The site on this DUF4911 domain-containing protein poses a problem of mixed chemistry. Its strands and neighboring helices present nonpolar and aromatic side chains among glutamates, arginines and a lysine. A binder has to cover the greasy groups while leaving each charge either a partner or access to water. Our candidate is a 68-residue minibinder with an N-terminal loop and two helices.

Target sequence: MPDVIPTHCTVWHLIIRPREIHFLRFILEAYEGVATLTTLEPKLGLIRLNIARGCEGEVEMILKGEEGRLQYRFMQTARVGSHPRGASS

Starting binder: QLSPFDSASEAEELLREIRRALERQERRMKRKGASDEARETIAELRRIIEWLERRIRELEREEREAAA

Co-folded model of the target and the binder:
Amino acid sequence: MPDVIPTHCTVWHLIIRPREIHFLRFILEAYEGVATLTTLEPKLGLIRLNIARGCEGEVEMILKGEEGRLQYRFMQTARVGSHPRGASS
Amino acid sequence: QLSPFDSASEAEELLREIRRALERQERRMKRKGASDEARETIAELRRIIEWLERRIRELEREEREAAA
């Protein structure tokens, strides 16, 4: 949610079937405020998801529910858009 | 859960595809002029390439150690 308090987002990079980019974008928009999708390379199906803090599990559920259709693979760059935190918890 | 690559070979194939995508984006930028979005996309692709190169080295090392 946009407000005056600082928030962090989680960034995931995925490769999905190119023709399903529009489908995934549509689903994410229906879950208002969960995540936004940016297409980095449409021919390859390379996308970035900017996930609202605390919504990572919901986004995983969405992806898993459509995995046969999306054929996604994660690229482990999840901390690119986040501030580093050195300590655990 | 993250879904990593099964092998160094699979990661190398993806790296080649992403390098080709970067080249296409760079050519497009030269023809149309740079926008902030194009610059950000190119920077993101370069970071992904760097991450993949490191990951490939890690996978190759793991495969050698598993064979020993």

All structures and changes in binding described here are computed, and none is measured.

In the starting model, the binder's loop lays Leu2 and Ser3 against target Phe74. Its first helix pairs Glu10 with target Arg73 and Arg24 with target Glu41, while its Leu14 meets target Ile15 and Met75. Its second helix brings Glu44, Ile48 and Trp51 against a surface that includes target His13 and Met75. Each step makes one or two changes to the running best, the best binder found up to that point, and is judged against it.

For S3K, the model expects binding to rise sharply. Serine at this loop position only rests against target Phe74. Lysine reaches target Glu67, Tyr72 and Arg73 and forms a salt bridge with Glu67, while its backbone hydrogen-bonds to that of Phe74. Nearby, binder Leu2 gains target Trp12 and Lys64, and binder Phe5 gains target Met75, which binder Leu14 loses. A better-seated loop probably outweighs the cost of placing a positive charge near Arg73. S3K is carried forward.

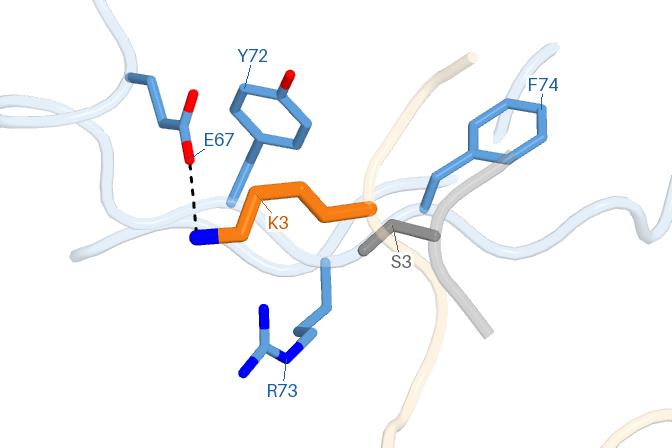
S3K beside target Glu67, Tyr72, Arg73 and Phe74, with the old side chain in gray, the new one in orange and target residues in blue. Here and below, any dashes link polar atoms that lie close in one sampled model; a bond that most other predictions lack is treated as absent in the text.

Carrying K3A and I48F, the binder is predicted to be severely impaired in binding relative to the running best. The model cannot place it reliably, so we can reason only from the old contacts. Alanine cannot make lysine's salt bridge to target Glu67, and a rigid phenyl ring may fit poorly where binder Ile48 meets target His13, Leu46 and Met75. Either change could be responsible, and neither is kept.

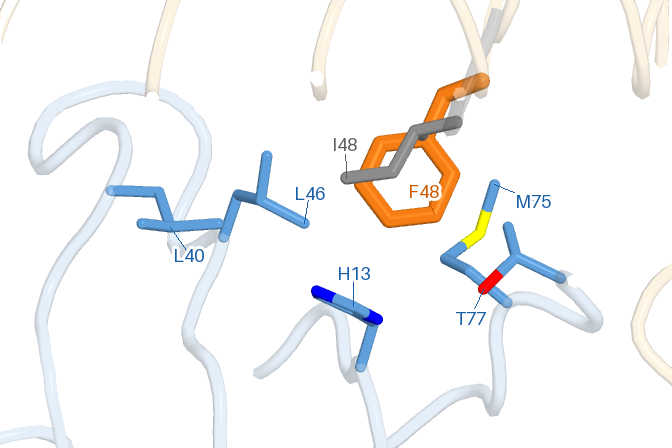
I48F with target His13, Leu46 and Met75.

The modeling suggests that L2I with E17F greatly loosens binding to the target. Again no dependable arrangement emerges. Binder Leu2 sits among target Trp12, Glu60, Leu63, Lys64, Tyr72 and Phe74, where moving the branch closer to the backbone could spoil the fit. On the first helix, Glu17 lies against target Leu44 and is exchanged for a bulky ring. We cannot separate the two effects, and the running best stands.

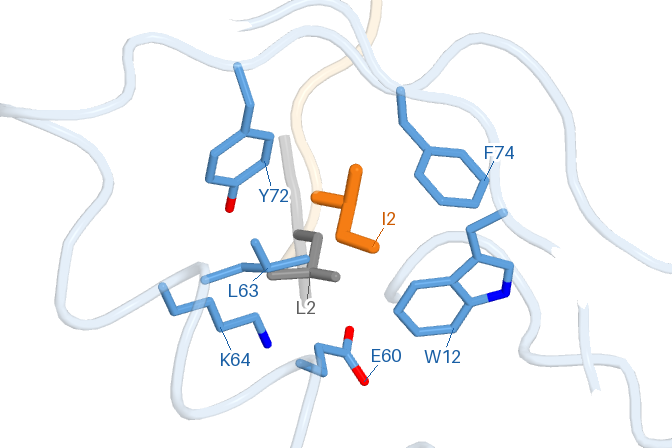
L2I among target Trp12, Glu60, Leu63, Lys64, Tyr72 and Phe74.

In the R55Q variant, the computed association with the target is weaker than in the running best. Neither arginine nor glutamine at this second-helix position makes a lasting contact. The differences appear in the binder's loop, where Leu2 loses target Glu60 and Phe5 loses target Met75. Local contacts do not explain the result, and Arg55 stays.

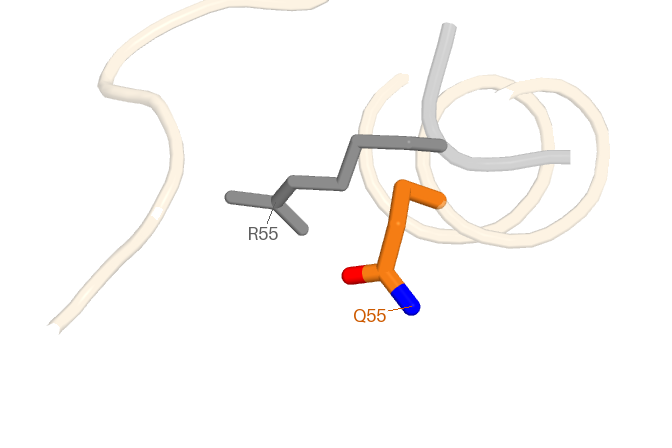
R55Q, with no target residue near enough to be drawn.

E44A with R47P appears detrimental to binding in the model. Binder Glu44 hydrogen-bonds to target His13, lies against target Leu40 and forms a salt bridge with target Arg48; alanine keeps only a packing contact with His13. Binder position 47 hardly reaches the target in either form, but proline lacks the backbone amide hydrogen that a helix uses. The binder shifts, gaining contacts through its first helix while its Leu2 loses target Trp12, Glu60 and Lys64. Lost polar bonds and a disturbed helix are both plausible causes. The pair is dropped.

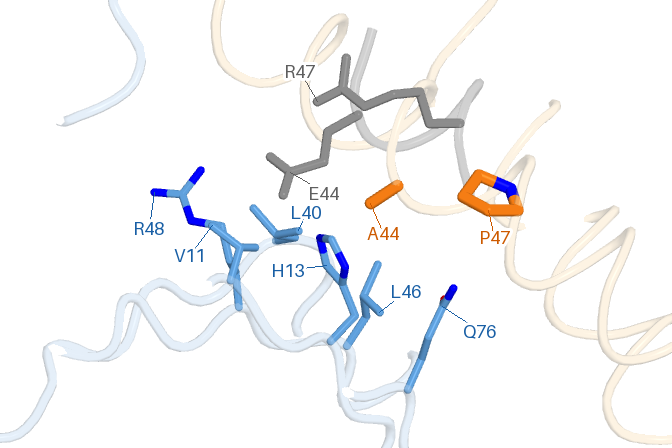
E44A and R47P with target His13, Leu40, Arg48 and Gln76.

For Q1D with I48K, the model expects binding to fall steeply, and it finds no trustworthy complex. Binder Gln1 only grazes target Glu60 and Lys64, whereas binder Ile48 covers a largely nonpolar patch. Burying a lysine there would strip water from its charge, which makes I48K the likelier cause, although this step does not isolate it. Both changes are discarded.

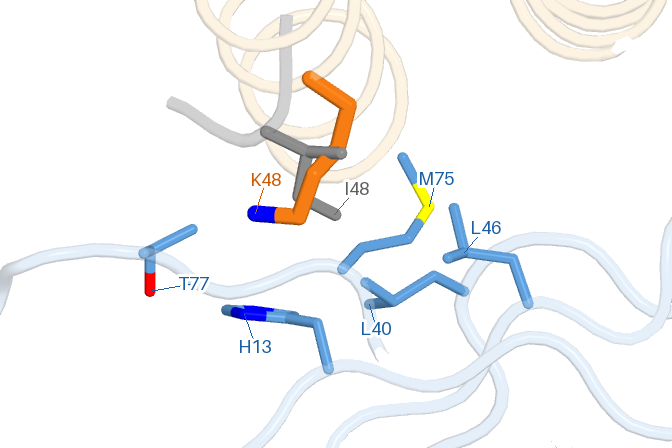
I48K with target His13, Leu46 and Met75.

With W51Q, the binder's predicted binding is impaired relative to the running best. Trp51, on the second helix, spreads over target Met75, Gln76 and Thr77 and hydrogen-bonds to the backbone of Gln76. Glutamine merely brushes Gln76, and the backbone bond between binder Lys3 and target Phe74 also disappears. Glutamine can donate a hydrogen bond too, so the reach and broad face of the indole seem to matter. Trp51 is retained.

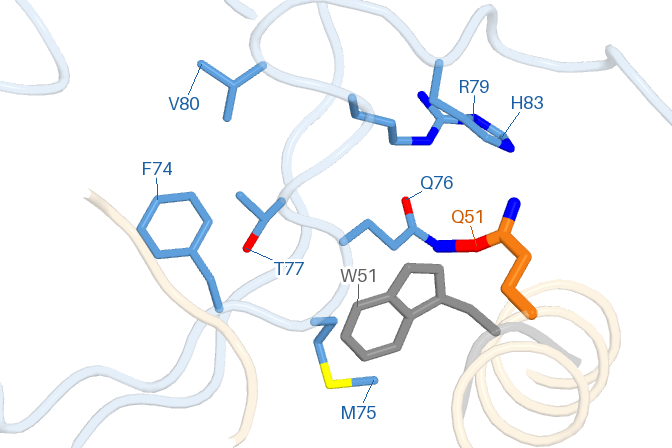
W51Q with target Met75, Gln76 and Thr77.

The calculation suggests that F5E with E17Y loosens binding greatly, leaving the binder's placement uncertain. In the loop, binder Phe5 leans on target Arg73 and Met75. Glutamate might pair with the arginine, but it would cover the methionine poorly. Tyrosine again puts a ring at binder position 17, beside target Leu44, and again a second change obscures its effect. Neither is adopted.

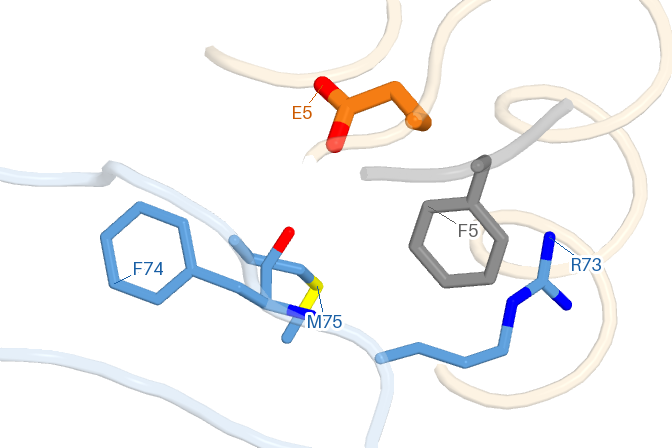
F5E with target Arg73, Phe74 and Met75.

In the variant combining I48N and W51L, the hold on the target is expected to be far weaker than in the running best. No reliable complex is available to inspect. These binder positions lie about a helical turn apart, and both original residues touch target Met75. Making one polar and the other smaller plausibly dismantles a shared nonpolar surface. The running best is unchanged.

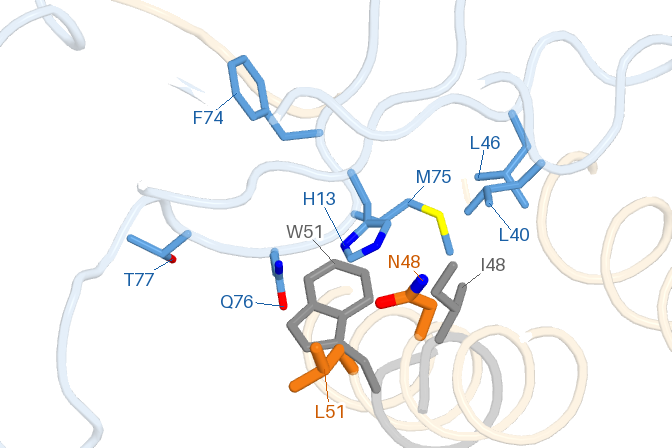
I48N and W51L with target His13, Leu46, Met75, Gln76 and Thr77.

Q1S with W51G appears harmful to predicted binding. Serine at the binder's tip, like glutamine, only skims the target. Glycine gives up all of tryptophan's steady contacts with target Met75, Gln76 and Thr77, and it is also a poor helix former. Loss of the ring is the more natural explanation, in line with W51Q. The pair is set aside.

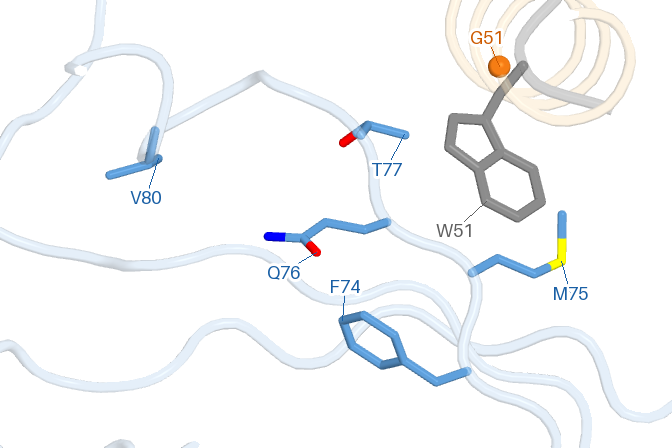
W51G with target Phe74, Met75, Gln76, Thr77 and Val80.

For I48V, the model expects binding to hold about level. Valine, one carbon smaller, keeps target His13 and Met75 but no longer reaches target Leu46, which binder Ile18 now touches. A salt bridge between binder Asp6 and target Arg73 is also lost. A small branched hydrocarbon apparently suffices here, but without a clear gain the running best stays as it is.

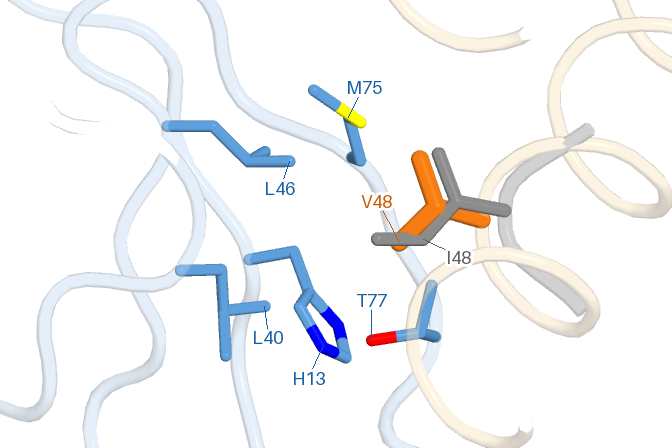
I48V with target His13, Leu46 and Met75.

Carrying K3H and P4V, the binder is computed to bind less well than the running best. Histidine preserves the backbone bond to target Phe74 but loses target Tyr72 and the salt bridge to target Glu67, as might be expected of a shorter, mostly neutral side chain. Valine, like proline, has little contact with the target, though it could alter the loop's shape. Binder Phe5 and Asp6 both lose target Arg73. The cause remains divided between two candidates, and neither is kept.

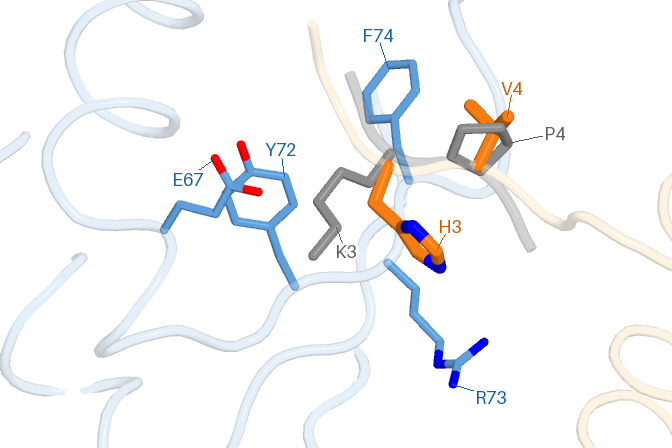
K3H and P4V with target Glu67, Tyr72, Arg73 and Phe74.

The modeled complex suggests that E44D with I48V tightens binding. Binder Asp44 keeps glutamate's hydrogen bond to target His13, its packing against target Leu40 and its salt bridge with target Arg48. Binder Val48 behaves as before. Since I48V alone makes little difference, the gain points to E44D, at least alongside valine. A shorter acid may give up less freedom in making the same bonds, but the contacts themselves do not show why it helps. Both changes enter the running best.

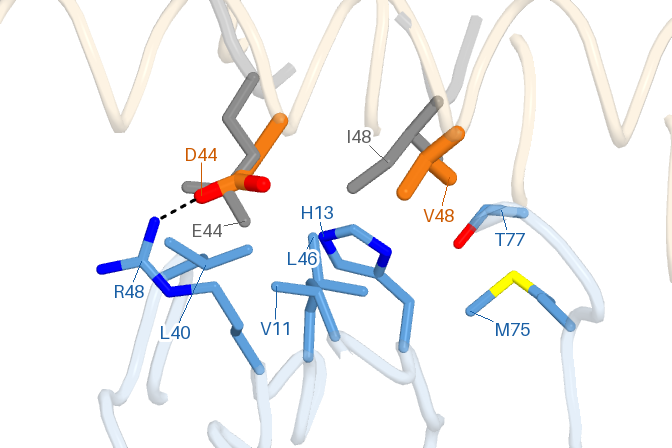
E44D and I48V with target His13, Leu40, Leu46, Arg48 and Met75.

In the variant with P4G and R47L, the predicted bond with the target is stronger than in the new running best. Glycine, like proline, sits at the margin of target Arg73 and Phe74, and leucine touches target Thr77 less than arginine does. The contacts therefore do not account for the gain. A freer loop or the removal of a positive charge might contribute. Both changes are carried forward.

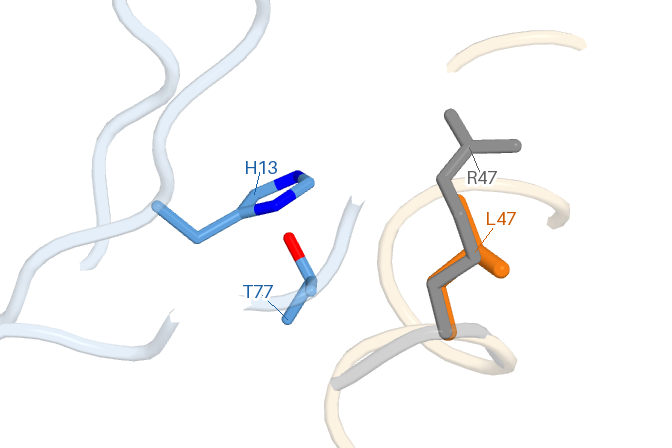
R47L with target His13 and Thr77.

R24L appears largely inconsequential for modeled binding. It removes the first helix's salt bridge to target Glu41, and leucine finds no steady partner. The bridge from binder Glu40 to target Arg48 goes too. Such pairs may be worth little when water competes for both charges. The running best keeps Arg24.

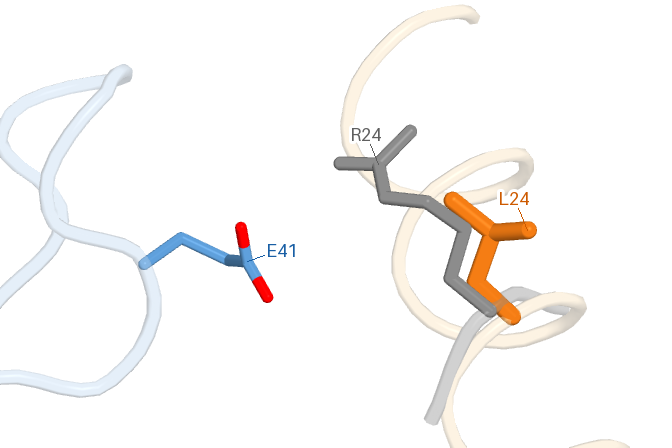
R24L with target Glu41.

For Q1S with I49V, the model expects binding to stay about the same. Binder Gln1 now hydrogen-bonds to target Lys64, and serine trades that for a bond to target Glu60. Binder position 49, on the second helix, has no persistent target contact with either side chain. This looks like an even exchange, and it is not taken up.

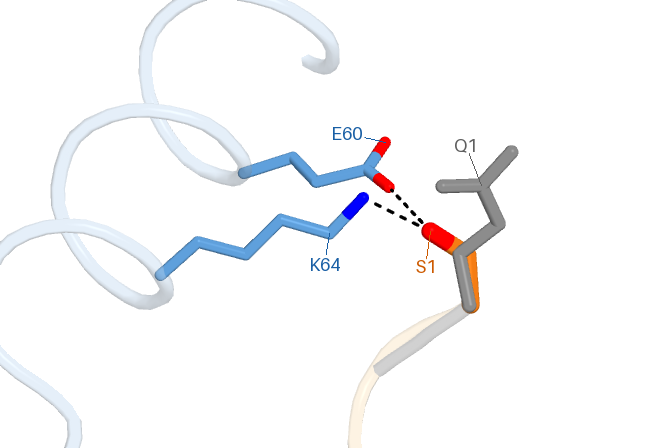
Q1S with target Glu60 and Lys64.

With L45I and L52A, the binder is essentially unchanged in predicted binding. On the second helix, Ile45 settles against target Leu40 and Leu46, where leucine made only glancing contact with the target, while Ala52 gives up target Met75. The first helix gains some packing, but binder Phe5 loses target Arg73 and binder Glu40 loses its salt bridge. Gains and losses may cancel, and the running best stands.

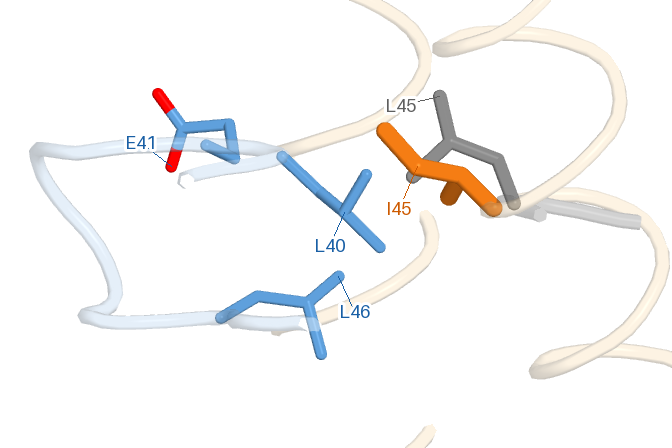
L45I with target Leu40, Glu41 and Leu46.

The modeled complex suggests that W51G, made alone, greatly loosens binding. Glycine retains only a faint contact with target Gln76, in place of tryptophan's broad packing and hydrogen bond. Binder Leu2 also loses target Leu63 and Lys64, and new contacts from binder Leu14, Thr41 and Leu47 evidently do not compensate. Here the loss can be assigned to position 51, probably through the missing ring and perhaps a less stable helix. The change is rejected.

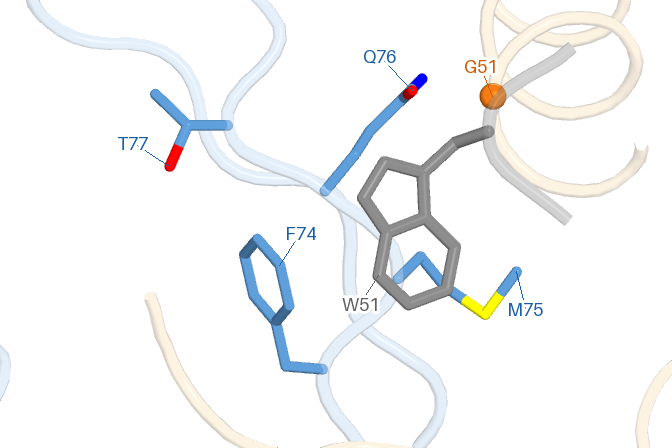
W51G with target Phe74, Met75, Gln76 and Thr77.

The best design overall carries S3K, P4G, E44D, R47L and I48V. It is predicted to bind far better than the starting binder, and its interface is modeled with confidence.

Final binder: QLKGFDSASEAEELLREIRRALERQERRMKRKGASDEARETIADLRLVIEWLERRIRELEREEREAAA

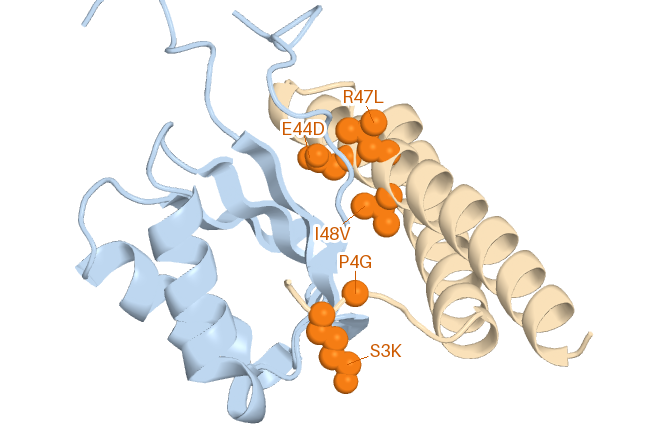
The whole final complex, with the target in pale blue, the binder in pale orange and the side chains that differ from the start as orange spheres.

The predictions favor a binder that holds this target with both its N-terminal loop and its second helix. In the loop, they favor leucine at position 2, among target Trp12, Leu63, Tyr72 and Phe74, and phenylalanine at 5, over target Arg73 and Met75, although neither is varied alone. Lysine at 3 gives the clearest predicted gain. Its salt bridge to target Glu67 is absent from the final model, so its packing and its backbone bond to target Phe74 may be the more durable contributions.

On the second helix, the predictions favor an acid at 44 facing target His13 and Arg48, with aspartate preferred when 48 is valine. Binder position 48 suits a compact, branched, nonpolar side chain, and 51 calls for tryptophan across target Met75, Gln76 and Thr77. Binder Gly4 and Leu47 are favored as a pair, and binder Arg55 is preferred to glutamine, for reasons the contacts leave open. The salt bridge from binder Arg24 seems dispensable. The predictions argue most directly against shrinking Trp51. With less certainty, because the changes come in pairs, they also argue against a charged, polar or aromatic residue at 48, loss of the acid at 44, proline at 47 and an aromatic ring at 17.